# Editing a minibinder against a GIY-YIG domain protein

The target was a GIY-YIG domain-containing protein from Pseudomonadaceae.

Target sequence: MTHADSASFPAMDIRFSEIEQNVPALPGIYEIHTNDGEALKVGIGVNLRKRLIQHRRSRQSRLVLKPGGSWGDPADVRSTQSILAKHLYFAGCADGYDLSTEAGRQAFLEERCFIRFRVTSSRKEARSLELALEASGAFLFQGRVSRPLQRS

Starting binder sequence: MLHIKVDNYDLYIEVYEDGGFSLDVYDENGKLVYDAESDSNKDEEYAIEELEEYIQGAVEELGLKPISLDFLSEYYNEFPKEDFYVELERRQ

The two are predicted to dock like this:
Amino acid sequence: MTHADSASFPAMDIRFSEIEQNVPALPGIYEIHTNDGEALKVGIGVNLRKRLIQHRRSRQSRLVLKPGGSWGDPADVRSTQSILAKHLYFAGCADGYDLSTEAGRQAFLEERCFIRFRVTSSRKEARSLELALEASGAFLFQGRVSRPLQRS
Amino acid sequence: MLHIKVDNYDLYIEVYEDGGFSLDVYDENGKLVYDAESDSNKDEEYAIEELEEYIQGAVEELGLKPISLDFLSEYYNEFPKEDFYVELERRQ
């Protein structure tokens, strides 16, 4: 639902499987929500399509362990191009999906989440909107901090 | 813009005013073979660490050995106003 105050770029809600069809390669802001209404993450990009695909694509959302590190320690786990993947990994489990795996994270995003995005005139404009949304405190994943999980 | 040449690959990094960045990697034929864009970032030390993670992740994905990125703090400290070029040792 677009607000009456929105510029000429109304928000759209789409599924992760629909990114290529519906998300333009333009600057903007995006939110990721579960179908149950939990707000997970807000983010921005100069190319919304590319940024959202990064979160879904295996090569761009894989996680790598620092040499000598522990998968249970967020300081030792590196995201390649998707901090969302790292946040989901440390969240652990959602609705029966195993978020410790790339396949589980991809299935979770595609089946139980949706994207709300809005095109902006620039990444700078998107950043202004992002700050407002982050200030709301509604989003589960904030910044680069992931909480460690009990993994055995 | 930061330009790193590693082996026969060219890595281009653009850093935005919000502290986020983009990374594009081209092979020797000029083909884009890897790309990424980060979220915004307010903390310079964290941004440097994240950029290192993106670059090393790209280097690993391309099958290359990890590279030294000690120069990144100089790049950020000088607040880039010009192109910054680094050519690293060619090893496979």
């Amino acid at each position: 639902m677009t607000h009456a105050d929105s510029a000429s770029f109304p928000a759209m809600d789409i599924r992760f499987s629909e990114i290529e069809q519906n998300v333009p390669a333009l600057p903007g802001i995006y939110e990721i929500h579960t179908n149950d209404g939990e707000a997970l993450k807000v983010g921005i990009g100069v190319n919304l399509r590319k940024r959202l695909i990064q979160h879904r694509r295996s090569r761009q959302s894989r996680l790598v362990l620092k040499p000598g590190g522990s998968w249970g320690d967020p300081a030792d786990v590196r995201s390649t191009q998707s901090i969302l993947a790292k946040h989901l990994y440390f969240a652990g489990c959602a609705d029966g999906y195993d978020l410790s795996t790339e396949a589980g994270r991809q299935a979770f995003l595609e089946e139980r989440c949706f994207i709300r995005f809005r095109v902006t005139s620039s990444r700078k404009e998107a950043r202004s909107l992002e700050l407002a949304l982050e200030a709301s405190g509604a989003f589960l994943f904030q910044g680069r901090v992931s909480r460690p999980l009990q993994r055995s | 813009m930061l330009h790193i040449k590693v082996d026969n690959y060219d890595l281009y990094i653009e850093v935005y005013e919000d502290g986020g960045f983009s990374l594009d990697v081209y092979d020797e034929n000029g083909k884009l073979v890897y790309d990424a864009e980060s979220d915004s970032n307010k903390d310079e030390e964290y941004a440097i660490e994240e950029l290192e993670e993106y670059i090393q992740g790209a280097v690993e994905e391309l099958g290359l050995k990890p590279i030294s990125l000690d120069f990144l703090s100089e790049y950020y400290n000088e607040f880039p106003k010009e192109d910054f070029y680094v050519e690293l040792e060619r090893r496979q």

All structures and binding outcomes described here were computed, and none was measured in an experiment.

Round 1. The binder received D39L and Y46L. Its loop residue D39 had formed salt bridges with target K41 and R51, while Y46, on the first helix, lay against target R144. Predicted affinity decreased sharply, and the variant had no reliable placement. Removing an acid from between two positive side chains was a plausible cause, though Y46L may have contributed.

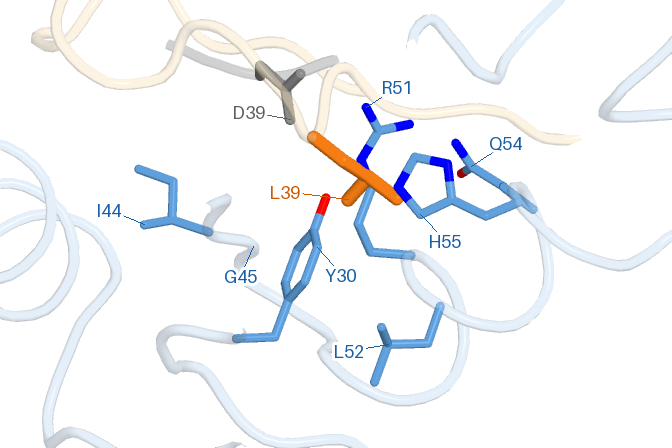
D39L overlaid on the earlier pose, with the old side chain gray, the new one orange and target residues including I44, R51 and Q54 blue. Only one of the repeated predictions is pictured each time, with dashes for its possible hydrogen bonds; some don't hold up in repeat predictions, and the text doesn't count them.

Round 2. S40R and Y54L were tried on the starting design. Binder loop residue S40 had hydrogen-bonded to target R127 and E130, and helix residue Y54 rested on target Q81. The variant was a far poorer predicted binder, with no convincing pose. An arginine beside target R127 may have been repelled, and leucine may have covered Q81 less well.

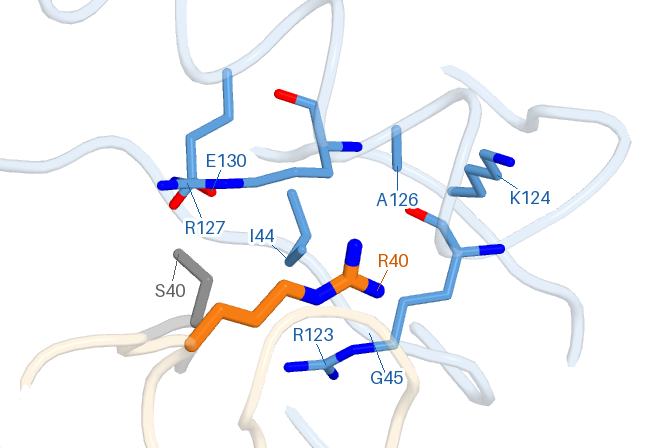
S40R overlaid on the earlier pose, near target R123, R127 and E130.

Round 3. E50T and Y54R altered the binder's first helix, where E50 had paired with target R144 and Y54 touched target Q81. This design was predicted to bind much more weakly, and its position was uncertain. Both substitutions made the helix more positive, probably a poor match for an arginine-rich surface.

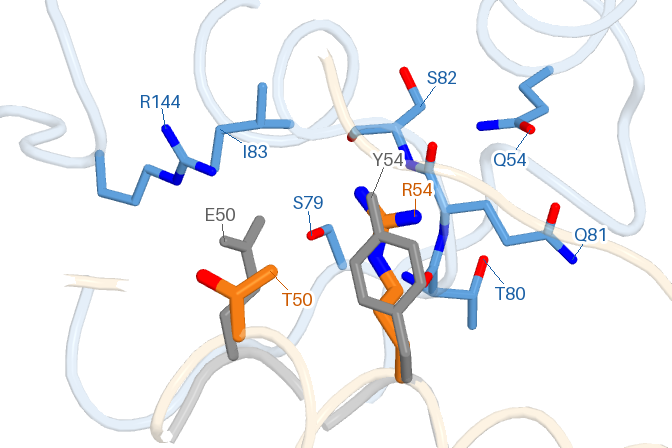
Y54R and E50T on the earlier pose, with target T80, Q81 and R144.

Round 4. G20F and E37Q changed the binder's third and fourth strands. G20 had only grazed target R123. E37 formed a salt bridge with R123, touched target G45 and V46, and made backbone-mediated hydrogen bonds with V46, R51 and Q54. Predicted affinity increased, and this became the working design. F20 lay across target I44, G45, V46 and R123. Q37 lost the salt bridge but kept the hydrogen bonds and added one to the backbone of target N47. The ring likely filled unused space, though neither substitution was tested alone.

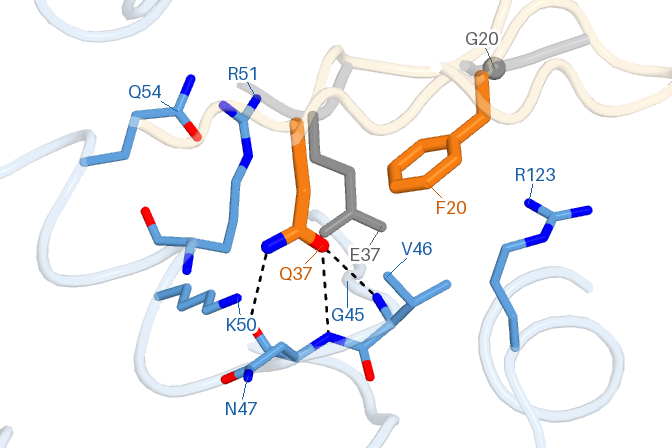
E37Q and G20F beside target V46, N47, R51 and R123.

Round 5. Q37Y replaced the newly installed hydrogen-bonding glutamine, and E61Y replaced a helix glutamate paired with target R59. The result was expected to be a much weaker binder and could not be placed with confidence. Tyrosine may have been too bulky at 37, and at 61 it offered no charge for the salt bridge.

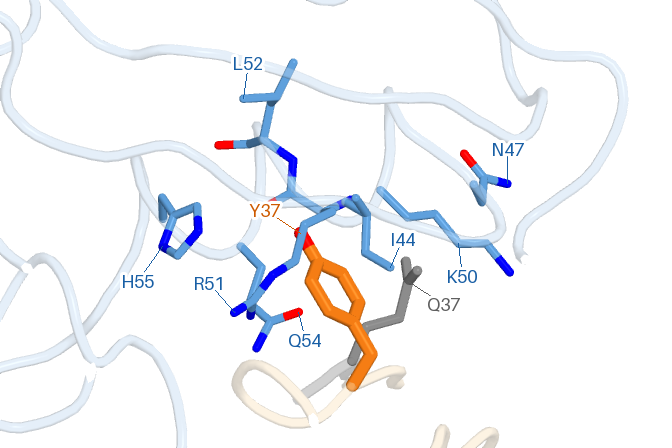
Q37Y superimposed on the earlier pose, among target N47, R51 and Q54.

Round 6. E17R and D18R reversed two charges in a binder loop. Both acids had paired with target R123, and D18 also with R127. Predicted affinity fell steeply, leaving no dependable pose. The simplest explanation was that attraction to these target arginines had turned into repulsion.

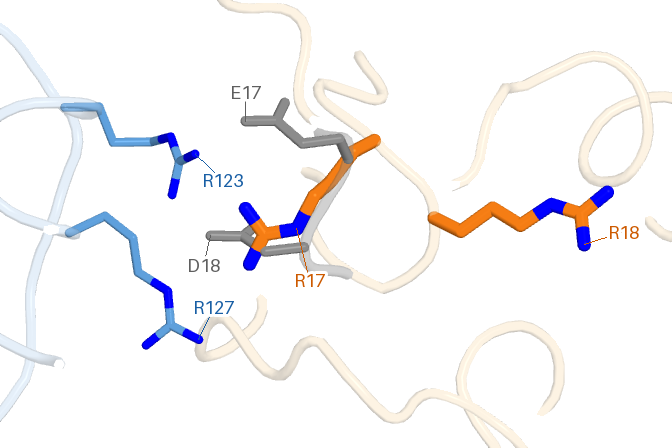
D18R and E17R on the earlier pose, with target R123 and R127.

Round 7. Next came L32E and E50D. Binder loop residue L32 had scarcely reached target K50, and E50 no longer had a steady partner. The variant was predicted to bind more tightly and became the working design. E32 formed a salt bridge with K50 and D50 formed one with target R78, while binder D18 lost its bridge to R127. Either new charge pair could have explained the gain.

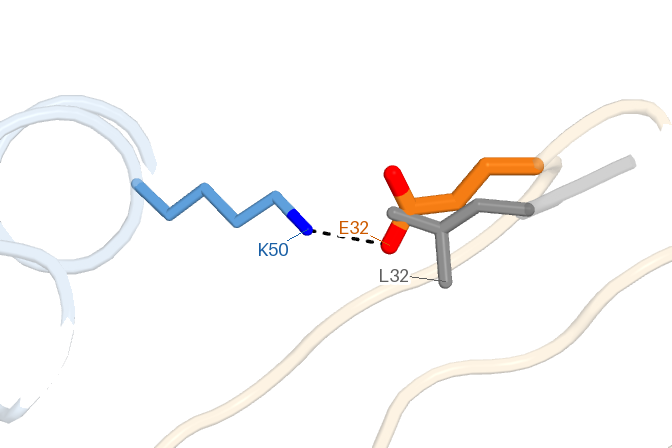
L32E next to target K50.

Round 8. Q37T was combined with S40I. Binder Q37 had been hydrogen-bonded to the backbone of target V46 and N47, while S40 touched target R127 and bonded to E130. This was a far poorer predicted binder, without a trustworthy pose. Threonine may have been too short to reach the target backbone, and isoleucine lacked serine's hydroxyl.

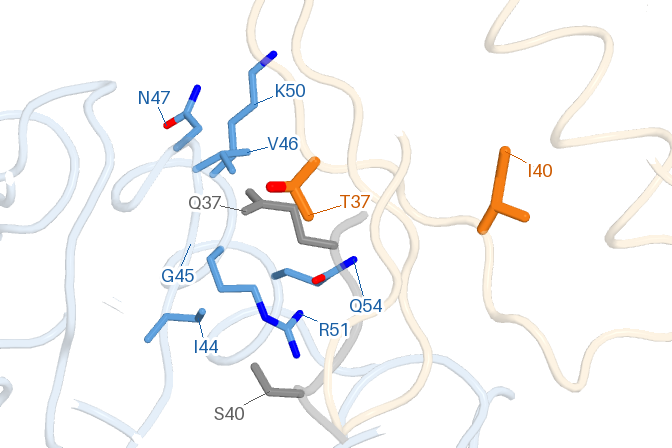
Q37T and S40I with target I44, V46, N47 and R51.

Round 9. K42E changed a binder loop lysine that had only brushed target R144. E53L changed a helix glutamate that lay against target R78 and T80 and formed a salt bridge with R78. Predicted affinity increased, and both substitutions entered the working design. E42 paired with target R127, as did binder D18 once more. L53 kept the packing without the charge, and binder Y46 gained a hydrogen bond and packing with R78. The added salt bridges, the new contacts around R78, or both probably helped.

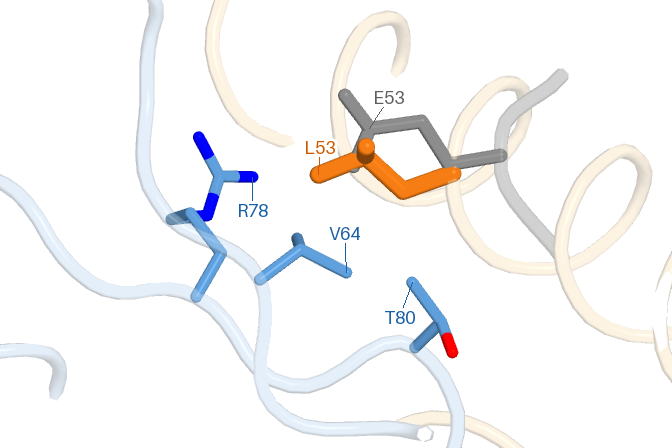
E53L with target V64, R78 and T80.

Round 10. Q37R and Y54R replaced the binder glutamine beside target V46, N47 and R51 and the tyrosine resting on target T80 and Q81. The variant was predicted to bind far more weakly, and no clear pose emerged. Long, positive side chains probably fitted badly against this basic surface, especially near R51.

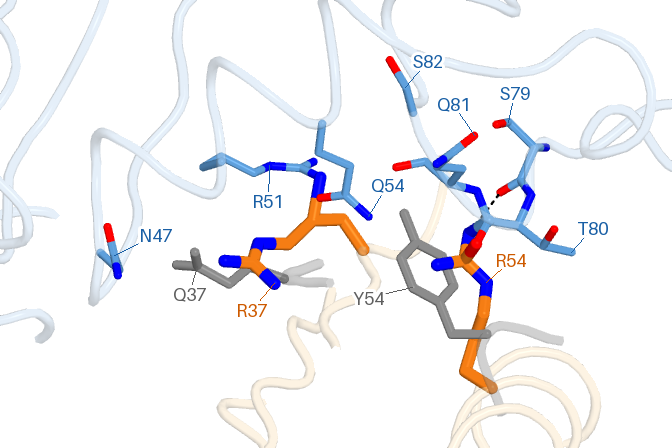
Q37R and Y54R with target N47, R51, T80 and Q81.

Round 11. Y46S and E61K both fell on the binder's first helix. Y46 had contacted target R78 and R144, and E61 had paired with target R59. Predicted affinity decreased greatly, with no reliable placement. Serine presumably could not replace the ring's packing, and lysine may have been repelled by R59.

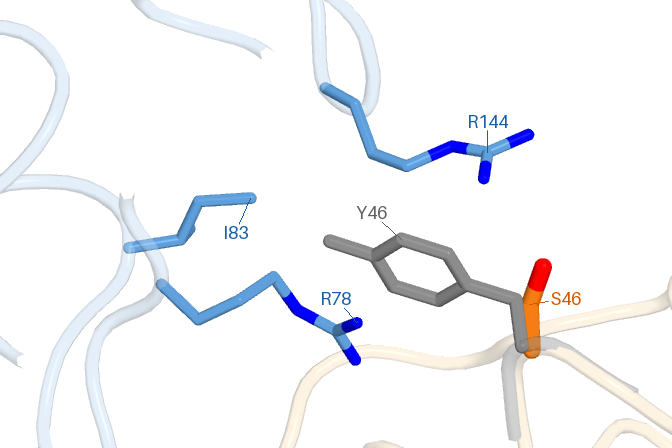
Y46S overlaid on the earlier pose, near target R78, I83 and R144.

Round 12. D35N altered a binder strand residue lying against target K50, and S40P altered the loop serine touching target R127. Predicted affinity was essentially unchanged, so the working design stayed as it was. N35 still touched K50, and P40 contacted target I44, R127 and E130, while binder D39 came close to the like-charged E130. Neither the charge at 35 nor the hydroxyl at 40 seemed essential, although gains and losses may have cancelled.

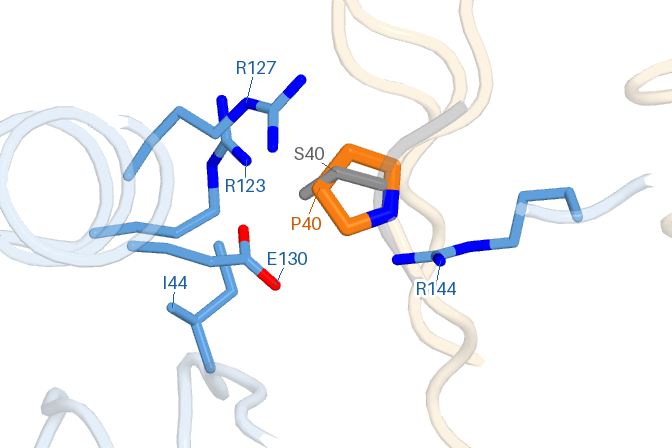
S40P among target I44, R127 and E130.

Round 13. F20Y added a hydroxyl to the binder ring covering target I44, G45, V46 and R123, and L53F enlarged the side chain on target R78 and T80. The variant was expected to be a weaker binder. Y20 hydrogen-bonded to the V46 backbone but lost I44, F53 also reached target V64, and binder D43 lost a salt bridge with target R144. The losses may have outweighed the new contacts.

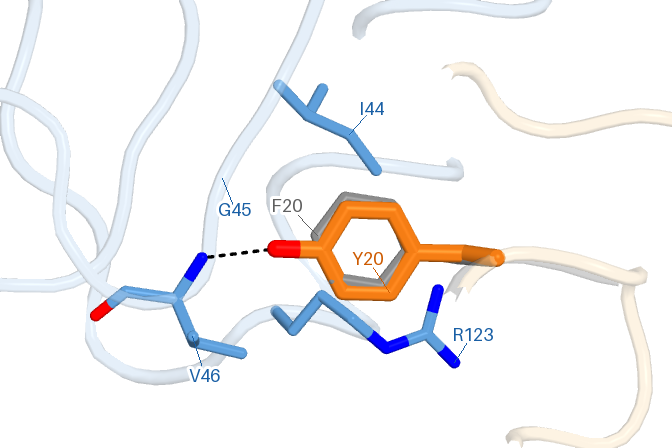
F20Y beside target I44, G45, V46 and R123.

Round 14. Q37E restored the binder's original glutamate at the position bonded to target V46 and N47. N77P changed a second-helix residue with no steady target contact. Predicted affinity dropped sharply. Yet E37 kept the hydrogen bonds and P77 still had no steady partner, so the contacts did not explain the result. Proline may have disrupted the helix, or burying a charge at 37 may have been costly.

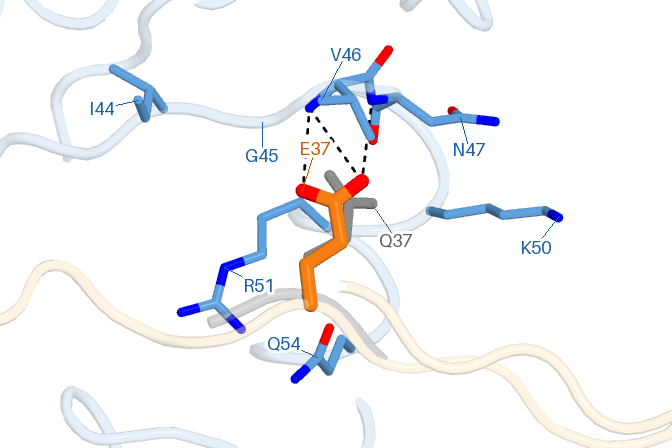
Q37E with target G45, V46, N47 and R51.

Round 15. A36K replaced a binder strand alanine in marginal contact with target Q54, and E61W replaced the acid paired with target R59. The variant was a much poorer predicted binder, and its pose was uncertain. Crowding by lysine and loss of the salt bridge were both plausible causes.

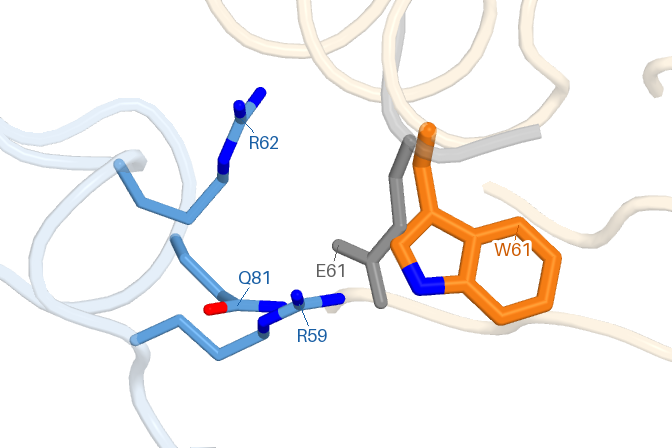
E61W superimposed on the earlier pose, with target R59, R62 and Q81.

The best design overall came from round 9 and carried G20F, L32E, E37Q, K42E, E50D and E53L. It had a confidently modelled interface and was predicted to bind far more tightly than the start.

Final binder sequence: MLHIKVDNYDLYIEVYEDGFFSLDVYDENGKEVYDAQSDSNEDEEYAIEDLELYIQGAVEELGLKPISLDFLSEYYNEFPKEDFYVELERRQ

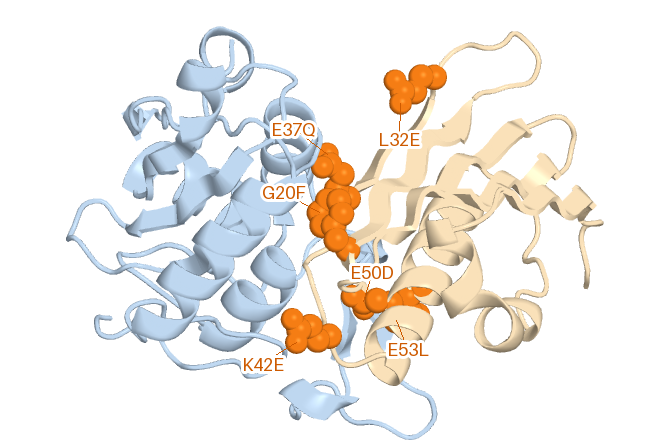
The final complex, with the target pale blue, the binder pale orange and side chains that differ from the start as orange spheres.

The predictions favored an acidic binder face matched to the target's lysines and arginines. In the binder's loops, D18 met target R123 and R127, E32 met K50, D39 met K41 and R51, E42 met R127, and D43 met R144. Along its first helix, E49 and D50 met target R78, E60 met R62, and E61 met R59.

Among those charges, the favored design used neutral side chains for close fit. It had phenylalanine at 20 over target I44 to V46, glutamine at 37 bonding to the target backbone, leucine at 53 against target R78 and T80, and tyrosines at 46 and 54.

The predictions argued against adding positive residues to this face, stripping the acids at 18, 39 or 61, or replacing Q37, Y46 or Y54. Because substitutions always came in pairs, these overall patterns were better supported than the verdict on any single position.